How does a small helical protein hold a surface crowded with positive charge? This site on a SpoVT-AbrB domain-containing protein from Thermoprotei mixes arginines and lysines with hydrophobic strand residues and an acidic loop residue, and every polar group a binder covers must give up some of its water.

Target sequence: MSQPQSEGGKETPEQQKVDVSKLASIIPPASELRKKEKKLSEKRIRIRFDQSLNEPVARIPSALASMLDIKSDDTVEIVVAGRKKFLFKAVVFESTDENTVYIYPKEVEKNGVADNSIATLRKSQAKSGR

Starting minibinder, 63 residues: QLRRLPPPDPNLSADEADEWFDEMDRVIAEEFGRVEEFQEAAINAGGTAADYYDYYEEFLRRA

In silico complex, binder last:
Amino acid sequence: MSQPQSEGGKETPEQQKVDVSKLASIIPPASELRKKEKKLSEKRIRIRFDQSLNEPVARIPSALASMLDIKSDDTVEIVVAGRKKFLFKAVVFESTDENTVYIYPKEVEKNGVADNSIATLRKSQAKSGR
Amino acid sequence: QLRRLPPPDPNLSADEADEWFDEMDRVIAEEFGRVEEFQEAAINAGGTAADYYDYYEEFLRRA
């Protein structure tokens, strides 16, 4: 919590830095581990085409899904550099390669995206369409 | 200037963050003629915007 700039933050665990609790910055024990709170908004990942899929689904490793707070049936965005954003329904699965997502290839191939490309994965916050 | 990007701003929109990723790739490709090693290193480290930026700075220091 000291320099709880790594913890606390705004005082979280308790982000009330307006009180005497600001003095609790003396020693923040394990606040740096909180970077792994599974609250990442996005990650850059590798995409692979899964030709067995017949609808716009992205198969996402469970560890990756946990980091991004993605559950099965959520809508996710995959953004390829220099290309447009693609939307998929998430299907979470167990994988040993937690940095690779397998996707329905049809729409992305039409836009010039190659298998084994690098992309950004994020949970969609938009209702439909956007 | 163009080669030194500031760290990602947590207030950037998702689309602005995507442009940030693309610009880092572009600068690395210009400096080294290849970008795949940079991309793989950043992805293996965690693939967040912060990880990408750390490897971006590291690769540029090698130039």
């Amino acid at each position: 919590m000291s320099q709880p700039q790594s913890e606390g933050g705004k005082e979280t665990p308790e982000q009330q830095k307006v009180d005497v609790s600001k003095l609790a910055s003396i020693i923040p024990p394990a606040s740096e581990l909180r970077k792994k709170e599974k609250k990442l908004s996005e990650k850059r990942i590798r995409i692979r085409f899964d030709q067995s899929l017949n609808e716009p689904v992205a198969r996402i490793p469970s560890a990756l899904a946990s980091m991004l707070d993605i559950k099965s049936d959520d809508t996710v965005e995959i953004v390829v550099a220099g290309r447009k954003k693609f939307l998929f329904k998430a299907v979470v699965f167990e994988s040993t390669d937690e940095n690779t997502v397998y996707i329905y290839p049809k729409e992305v191939e039409k836009n010039g995206v190659a298998d084994n490309s690098i992309a950004t994965l994020r949970k969609s916050q938009a209702k439909s369409g956007r | 200037q163009l080669r030194r990007l500031p760290p990602p701003d947590p207030n950037l929109s998702a689309d602005e963050a995507d442009e940030w990723f693309d610009e880092m790739d572009r600068v690395i490709a210009e400096e080294f003629g290849r970008v795949e090693e940079f991309q793989e290193a950043a992805i293996n480290a965690g693939g967040t915007a912060a990880d990408y930026y750390d490897y971006y700075e590291e690769f540029l220091r090698r130039a």

All structures and binding outcomes here come from computation, not measurement. Each trial edits the working design, the best binder so far, and is compared with it. Edited residues always belong to the binder, and their contact partners to the target.

Problem 1. Ile43 in helix 2 rests against target Arg44, Ile45, Asn99 and Ile118, while binder Asn44 grazes Asn99. What happens to binding with Ile43 to Asp and Asn44 to Gly?

Solution. Predicted binding deteriorates, and neither edit is kept. No reliable bound arrangement emerges. Burying a charge and loosening a helix with glycine could both contribute.

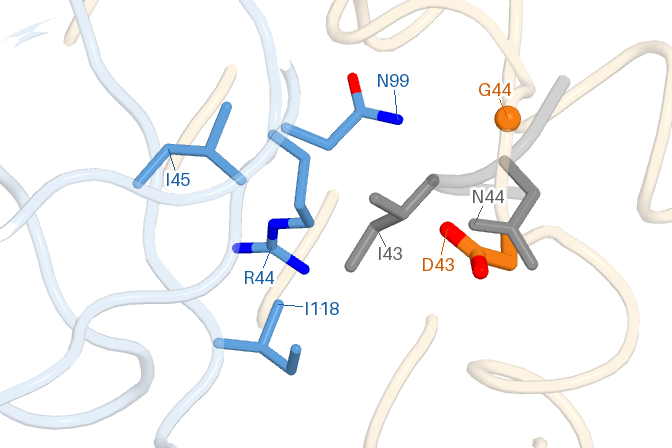
Ile43 to Asp and Asn44 to Gly on the earlier pose, with old side chains gray, new ones orange, and target Arg44, Ile45, Asn99 and Ile118 blue. These views use one predicted model apiece and draw its polar contacts as dashes; the text goes by what most predictions agree on, which may be fewer bonds.

Problem 2. Phe32 in helix 1 has no lasting target contact. Is Phe32 to Leu a gain, a loss, or neutral?

Solution. A predicted gain, and Leu32 joins the working design. Leucine also stays off the target. Elsewhere, binder Asn44 gains a hydrogen bond to Asn99, and binder Ala14 loses its backbone bond to Arg122. The contacts offer no clear explanation.

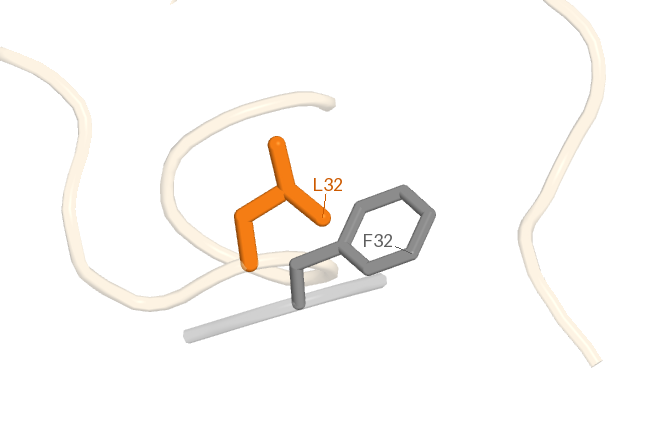
Phe32 to Leu, with no target residue near enough to draw.

Problem 3. Ile43 still lies against target Arg44, Ile45, Asn99 and Ile118. Does Ile43 to Asp alone send binding up, down, or leave it flat?

Solution. Far down in the prediction, so Ile43 stays. The variant finds no dependable pose. Despite the arginine nearby, a carboxylate probably pays too much to shed water beside two isoleucines.

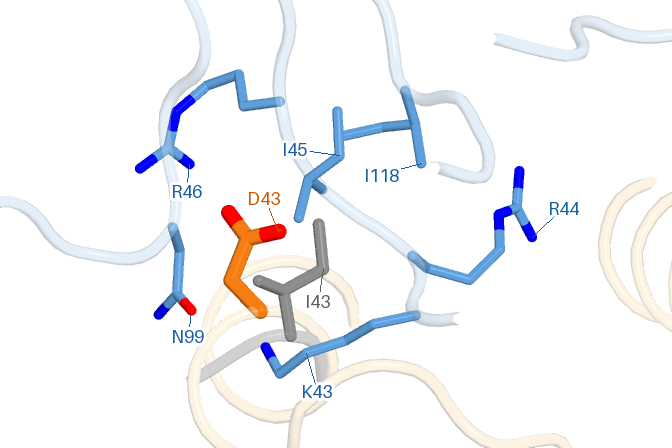
Ile43 to Asp on the earlier pose, near target Arg44, Ile45 and Ile118.

Problem 4. Ala14 in helix 1 touches target Arg122, and Ile43 covers the patch around target Ile118. Would Ala14 to Ile with Ile43 to Val strengthen the grip?

Solution. No, the predicted grip weakens greatly, and both edits are dropped. No convincing complex forms. Valine may underfill the patch, or isoleucine may crowd Arg122, but the pair cannot tell us which.

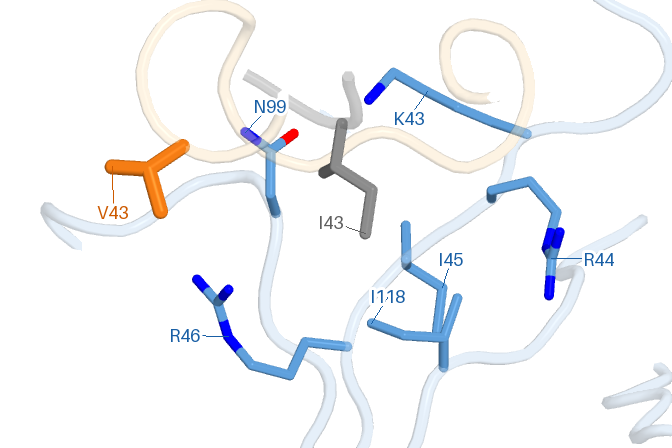
Ile43 to Val on the earlier pose, near target Ile45, Asn99 and Ile118.

Problem 5. Phe21 in helix 1 leans on target Arg44, and Gln39 in helix 2 on target Ile118. What happens with Phe21 to Tyr and Gln39 to Asn?

Solution. Predicted binding stays about level, leaving the working design unchanged. Both contacts survive, and Tyr21 also touches and hydrogen-bonds to target Glu42. The salt bridge to target Arg46 passes from binder Glu40 to Glu36. These similar side chains seem to do similar jobs.

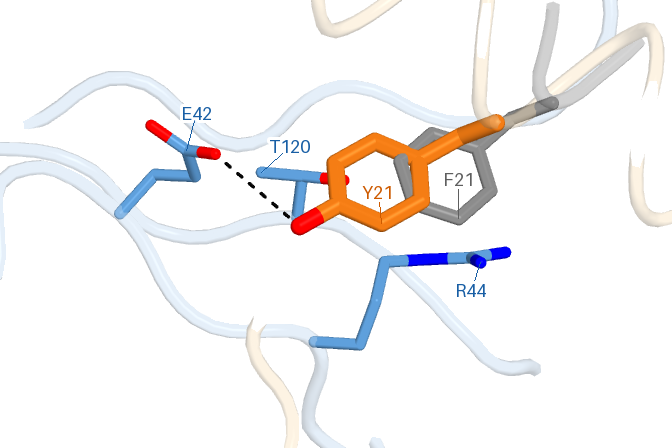
Phe21 to Tyr beside target Glu42, Arg44 and Thr120.

Problem 6. Ala17 in helix 1 just reaches target Glu42, while Arg62 in helix 3 has no regular partner. Label Ala17 to Arg with Arg62 to Ala as gain, loss, or neutral.

Solution. A computed gain, and both edits carry forward. Arg17 lies along Glu42 and forms a salt bridge with it, although it also approaches positive Arg122. Ala62 stays clear of the target. The new bridge is the likelier cause, though neither edit is tested alone.

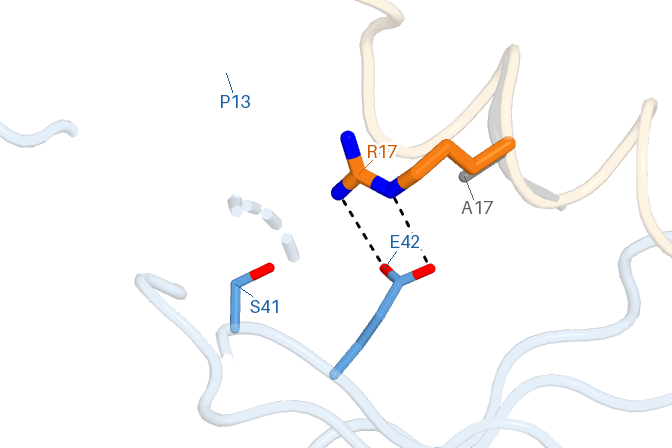
Ala17 to Arg near target Ser41 and Glu42, with the old binder overlaid on the new pose.

Problem 7. Arg17 now pairs with target Glu42. Up, down, or flat: how does Arg17 to His affect binding?

Solution. Down, as modelled, so Arg17 remains. Histidine touches Glu42 and hydrogen-bonds to it, but the salt bridge is gone. A shorter, mostly neutral side chain probably complements this carboxylate less well.

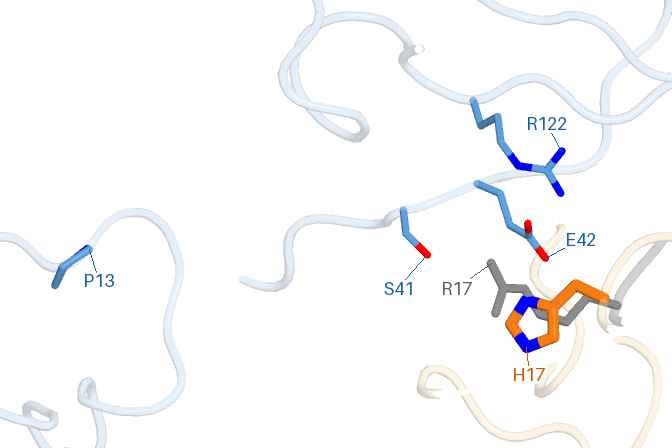
Arg17 to His near target Ser41, Glu42 and Arg122.

Problem 8. Asp18 in helix 1 bridges to target Arg122, contacts Val79 and Arg83, and sits near like-charged Glu42. Would Asp18 to Tyr strengthen the grip?

Solution. No, it is predicted to be much weaker, and Asp18 stays. Tyrosine lies against target Val79, Lys85 and Thr120 but forfeits the bridge. Its bulk apparently cannot replace the pairing with Arg122.

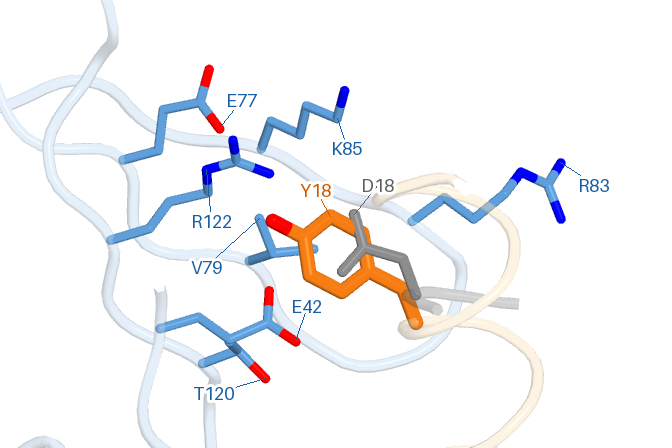
Asp18 to Tyr among target Val79, Lys85, Thr120 and Arg122.

Problem 9. Loop residue Gly47 shares a backbone-to-backbone hydrogen bond with target Arg44, while Ala49 in helix 3 makes no consistent contact. What happens with Gly47 to Glu and Ala49 to Leu?

Solution. Predicted binding improves, and the working design takes both edits. Glu47 trades the backbone bond for a salt bridge to target Lys38 and contacts with Lys38, Leu40, Lys43 and Met67. Leu49 finds no stable partner.

Binder Tyr52 gains a hydrogen bond to Arg44, while binder Ile43 loses its links to Lys43 and Asn99, and binder Thr48 leaves Leu40. Glutamate's reach and charge plausibly outweigh these losses, though Leu49 may help indirectly.

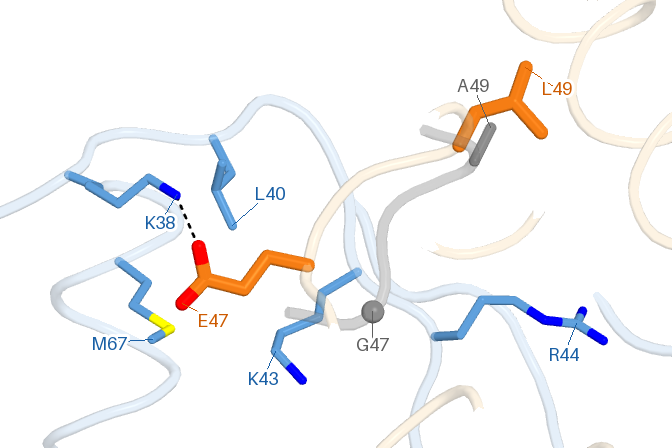
Gly47 to Glu and Ala49 to Leu, with target Lys38, Leu40, Lys43 and Met67.

Problem 10. Asp25 in helix 1 bridges to target Arg44, and Glu47 to target Lys38. Is Asp25 to Glu with Glu47 to Gly a gain, a loss, or neutral?

Solution. A predicted loss, so neither is adopted. Glu25 keeps its bridge, Gly47 recovers the backbone bond, and binder Thr48 returns to Leu40. Losing the Glu47 side-chain contacts is the likely cost, consistent with the previous trial, although Glu25 may share the blame.

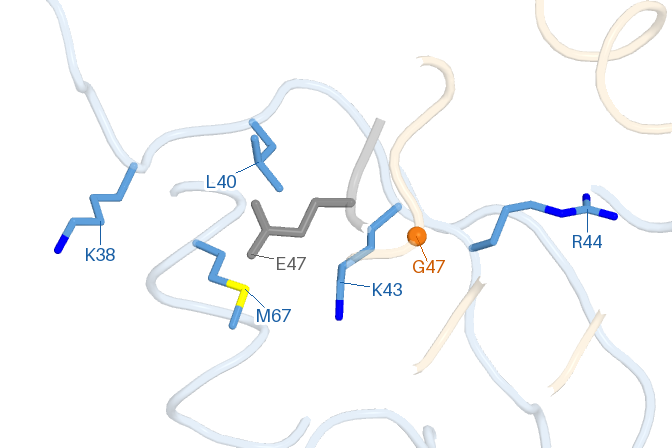
Glu47 to Gly near target Lys38, Leu40, Arg44 and Met67.

Problem 11. Arg17 reaches target Glu42 from within a helix. Is binding up, down, or flat with Arg17 to Pro?

Solution. Sharply down in the calculation, and proline is rejected. The binder cannot be placed with confidence. Proline offers no charge and lacks a backbone amide hydrogen, so it probably disturbs both bridge and helix.

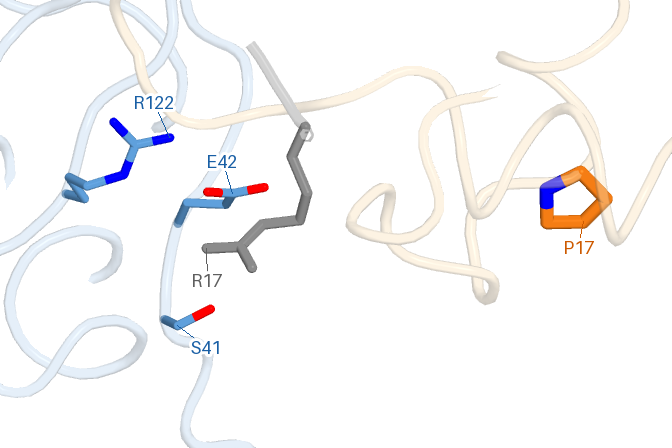
Arg17 to Pro on the earlier pose, near target Glu42 and Arg122.

Problem 12. Phe21 holds its ring against target Arg44. Would Phe21 to Lys tighten the grip?

Solution. No, the modelled grip is far weaker, and Phe21 stays. Lysine still touches Arg44, bridges to target Glu42 and hydrogen-bonds to Thr120, while binder Asp18 and Glu47 lose contact with Arg83 and Lys43, respectively. The added polar bonds probably cannot repay replacing a ring with a positive charge beside arginine.

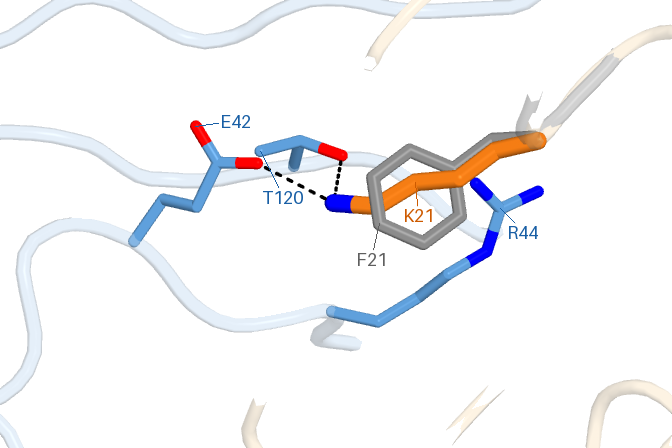
Phe21 to Lys near target Glu42, Arg44 and Thr120, with the old binder overlaid on the new pose.

Problem 13. In the working design, Ile43 contacts target Arg44 and Ile118. What happens with Ile43 to Phe?

Solution. Predicted binding deteriorates greatly, so isoleucine remains. The ring additionally reaches target Ile45 and Asn99, but binder Asn44 and Tyr52 lose their hydrogen bonds to Asn99 and Arg44. An oversized side chain may push its neighbours out of position.

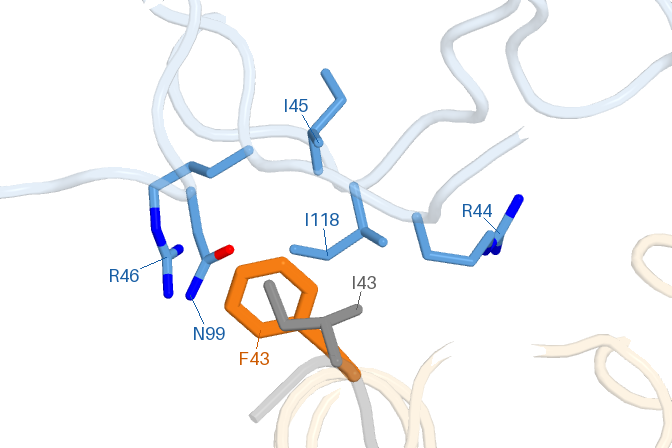
Ile43 to Phe among target Arg44, Ile45, Asn99 and Ile118.

Problem 14. Arg17 pairs with target Glu42, and Asp22 in helix 1 hydrogen-bonds to the backbone of target Gly82 and Arg83. Label Arg17 to Lys with Asp22 to Ala as gain, loss, or neutral.

Solution. A large predicted loss, and both are discarded. Lys17 keeps the bridge and adds a hydrogen bond to target Ser41, whereas Ala22 only brushes Ala81 and Gly82. The missing backbone bonds are the stronger suspect, though not isolated.

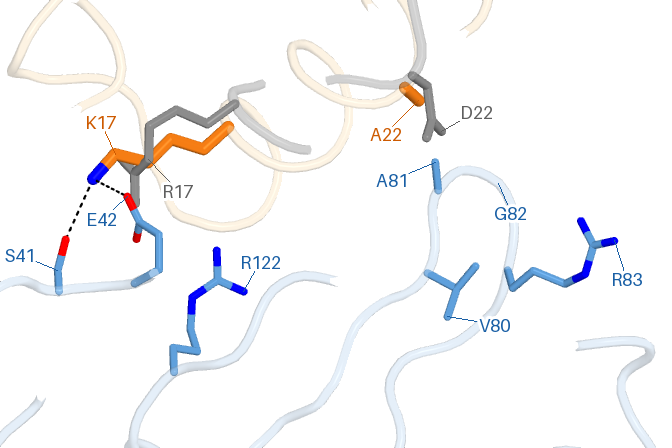
Arg17 to Lys and Asp22 to Ala near target Ser41, Glu42, Gly82 and Arg83.

Problem 15. On helix 1, Asp15 bridges to target Lys85 and Asp25 to target Arg44. Up, down, or flat for Asp15 to Glu with Asp25 to Gln?

Solution. Computed binding goes far down, and both aspartates stay. Glu15 scarcely meets Arg83 and Lys85, Gln25 keeps only a hydrogen bond to Arg44, and binder Ile43 slips off that arginine. Losing two salt bridges probably explains the fall, in unknown shares.

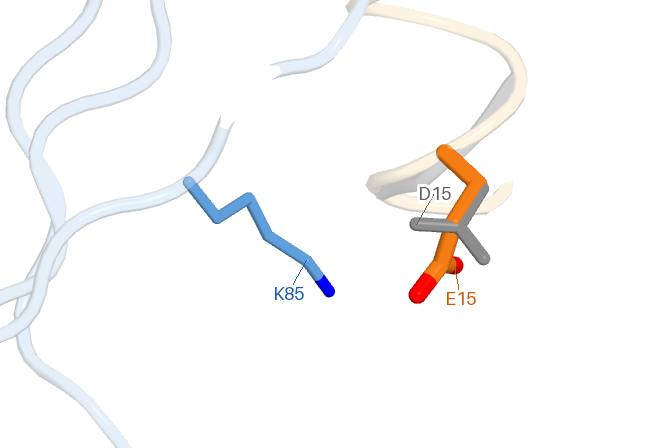
Asp15 to Glu beside target Lys85, with the old binder overlaid on the new pose.

Problem 16. Arg17 still engages target Glu42, and Asp22 the target backbone at Gly82 and Arg83. Would Arg17 to Lys with Asp22 to Leu strengthen the grip?

Solution. No, a much weaker grip is expected, and neither edit is kept. Lys17 behaves as before, Leu22 rests on target Ala81, and binder Tyr52 loses its hydrogen bond to Arg44. Hydrophobic contact seems a poor substitute for aspartate's bonds, but Lys17 appears in both variants at position 22 and could contribute.

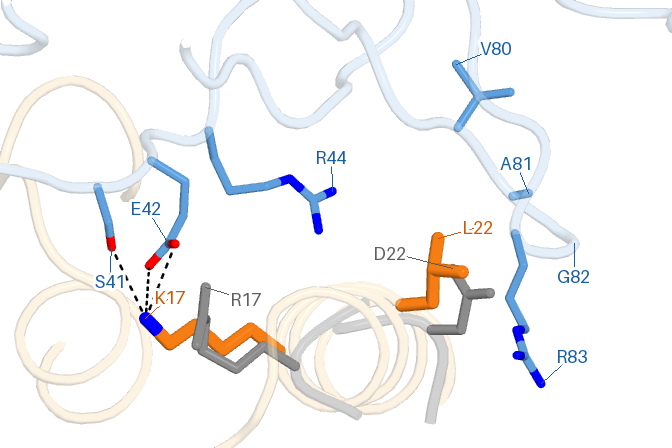
Asp22 to Leu and Arg17 to Lys near target Glu42, Ala81, Gly82 and Arg83.

Problem 17. Phe21 sits against positively charged target Arg44. What happens with Phe21 to Glu?

Solution. Predicted binding deteriorates steeply, and the edit is set aside. No trustworthy pose results. Since neither charge serves here, the arginine probably favors a flat aromatic face.

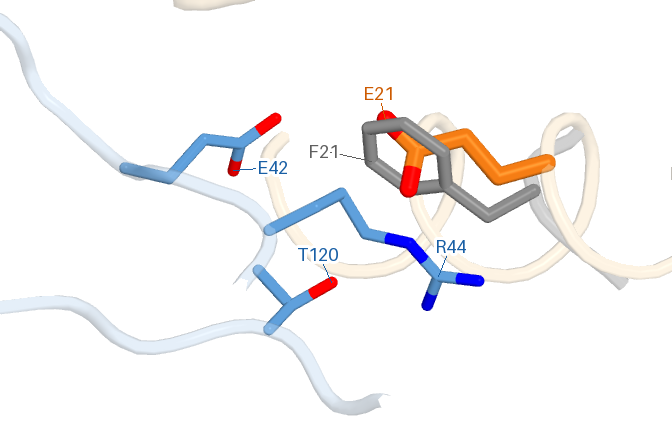
Phe21 to Glu on the earlier pose, near target Glu42, Arg44 and Thr120.

Problem 18. Phe21 covers target Arg44, and Gln39 touches target Ile118. Is Phe21 to Ser with Gln39 to Thr a gain, a loss, or neutral?

Solution. A large computed loss, leaving the working design unchanged. The complex has no well-defined arrangement. Removing the ring fits the earlier losses at position 21, although threonine, a poor helix former, may add to the damage.

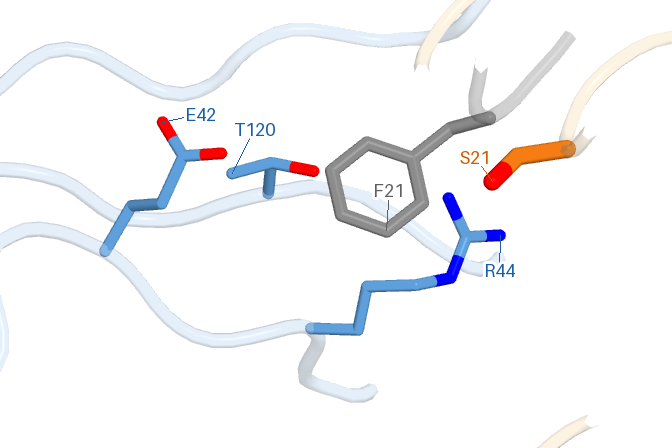
Phe21 to Ser with target Glu42, Arg44 and Thr120.

The best design overall carries Phe32 to Leu, Ala17 to Arg, Arg62 to Ala, Gly47 to Glu and Ala49 to Leu. It is predicted to bind far better than the start, with a confidently modelled interface.

Final sequence: QLRRLPPPDPNLSADERDEWFDEMDRVIAEELGRVEEFQEAAINAGETLADYYDYYEEFLRAA

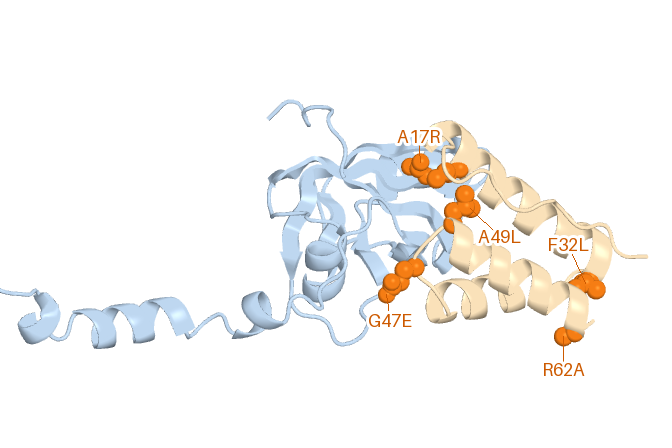
The final complex, with the target pale blue, the binder pale orange, and side chains that differ from the start as orange spheres.

The predictions favor a closely fitted nonpolar centre: an aromatic ring at binder position 21 against target Arg44, and isoleucine at 43 against Arg44 and Ile118. Binder Gln39, Asn44 and Tyr52 add contacts with Ile118, Asn99 and Arg44, respectively.

Around that centre they favor individually matched charges. Binder Asp15, Asp18, Asp25, Glu40 and Glu47 pair with target Lys85, Arg122, Arg44, Arg46 and Lys38, in that order. Binder Arg17 meets target Glu42, and binder Asp22 holds the backbone at Gly82 and Arg83.

They disfavor charge at 21, aspartate or a bulky ring at 43, histidine or proline at 17, and tyrosine at 18. Paired edits also caution, less firmly, against shrinking 21 or 43, making 22 nonpolar, or giving up the salt bridges at 15 and 25.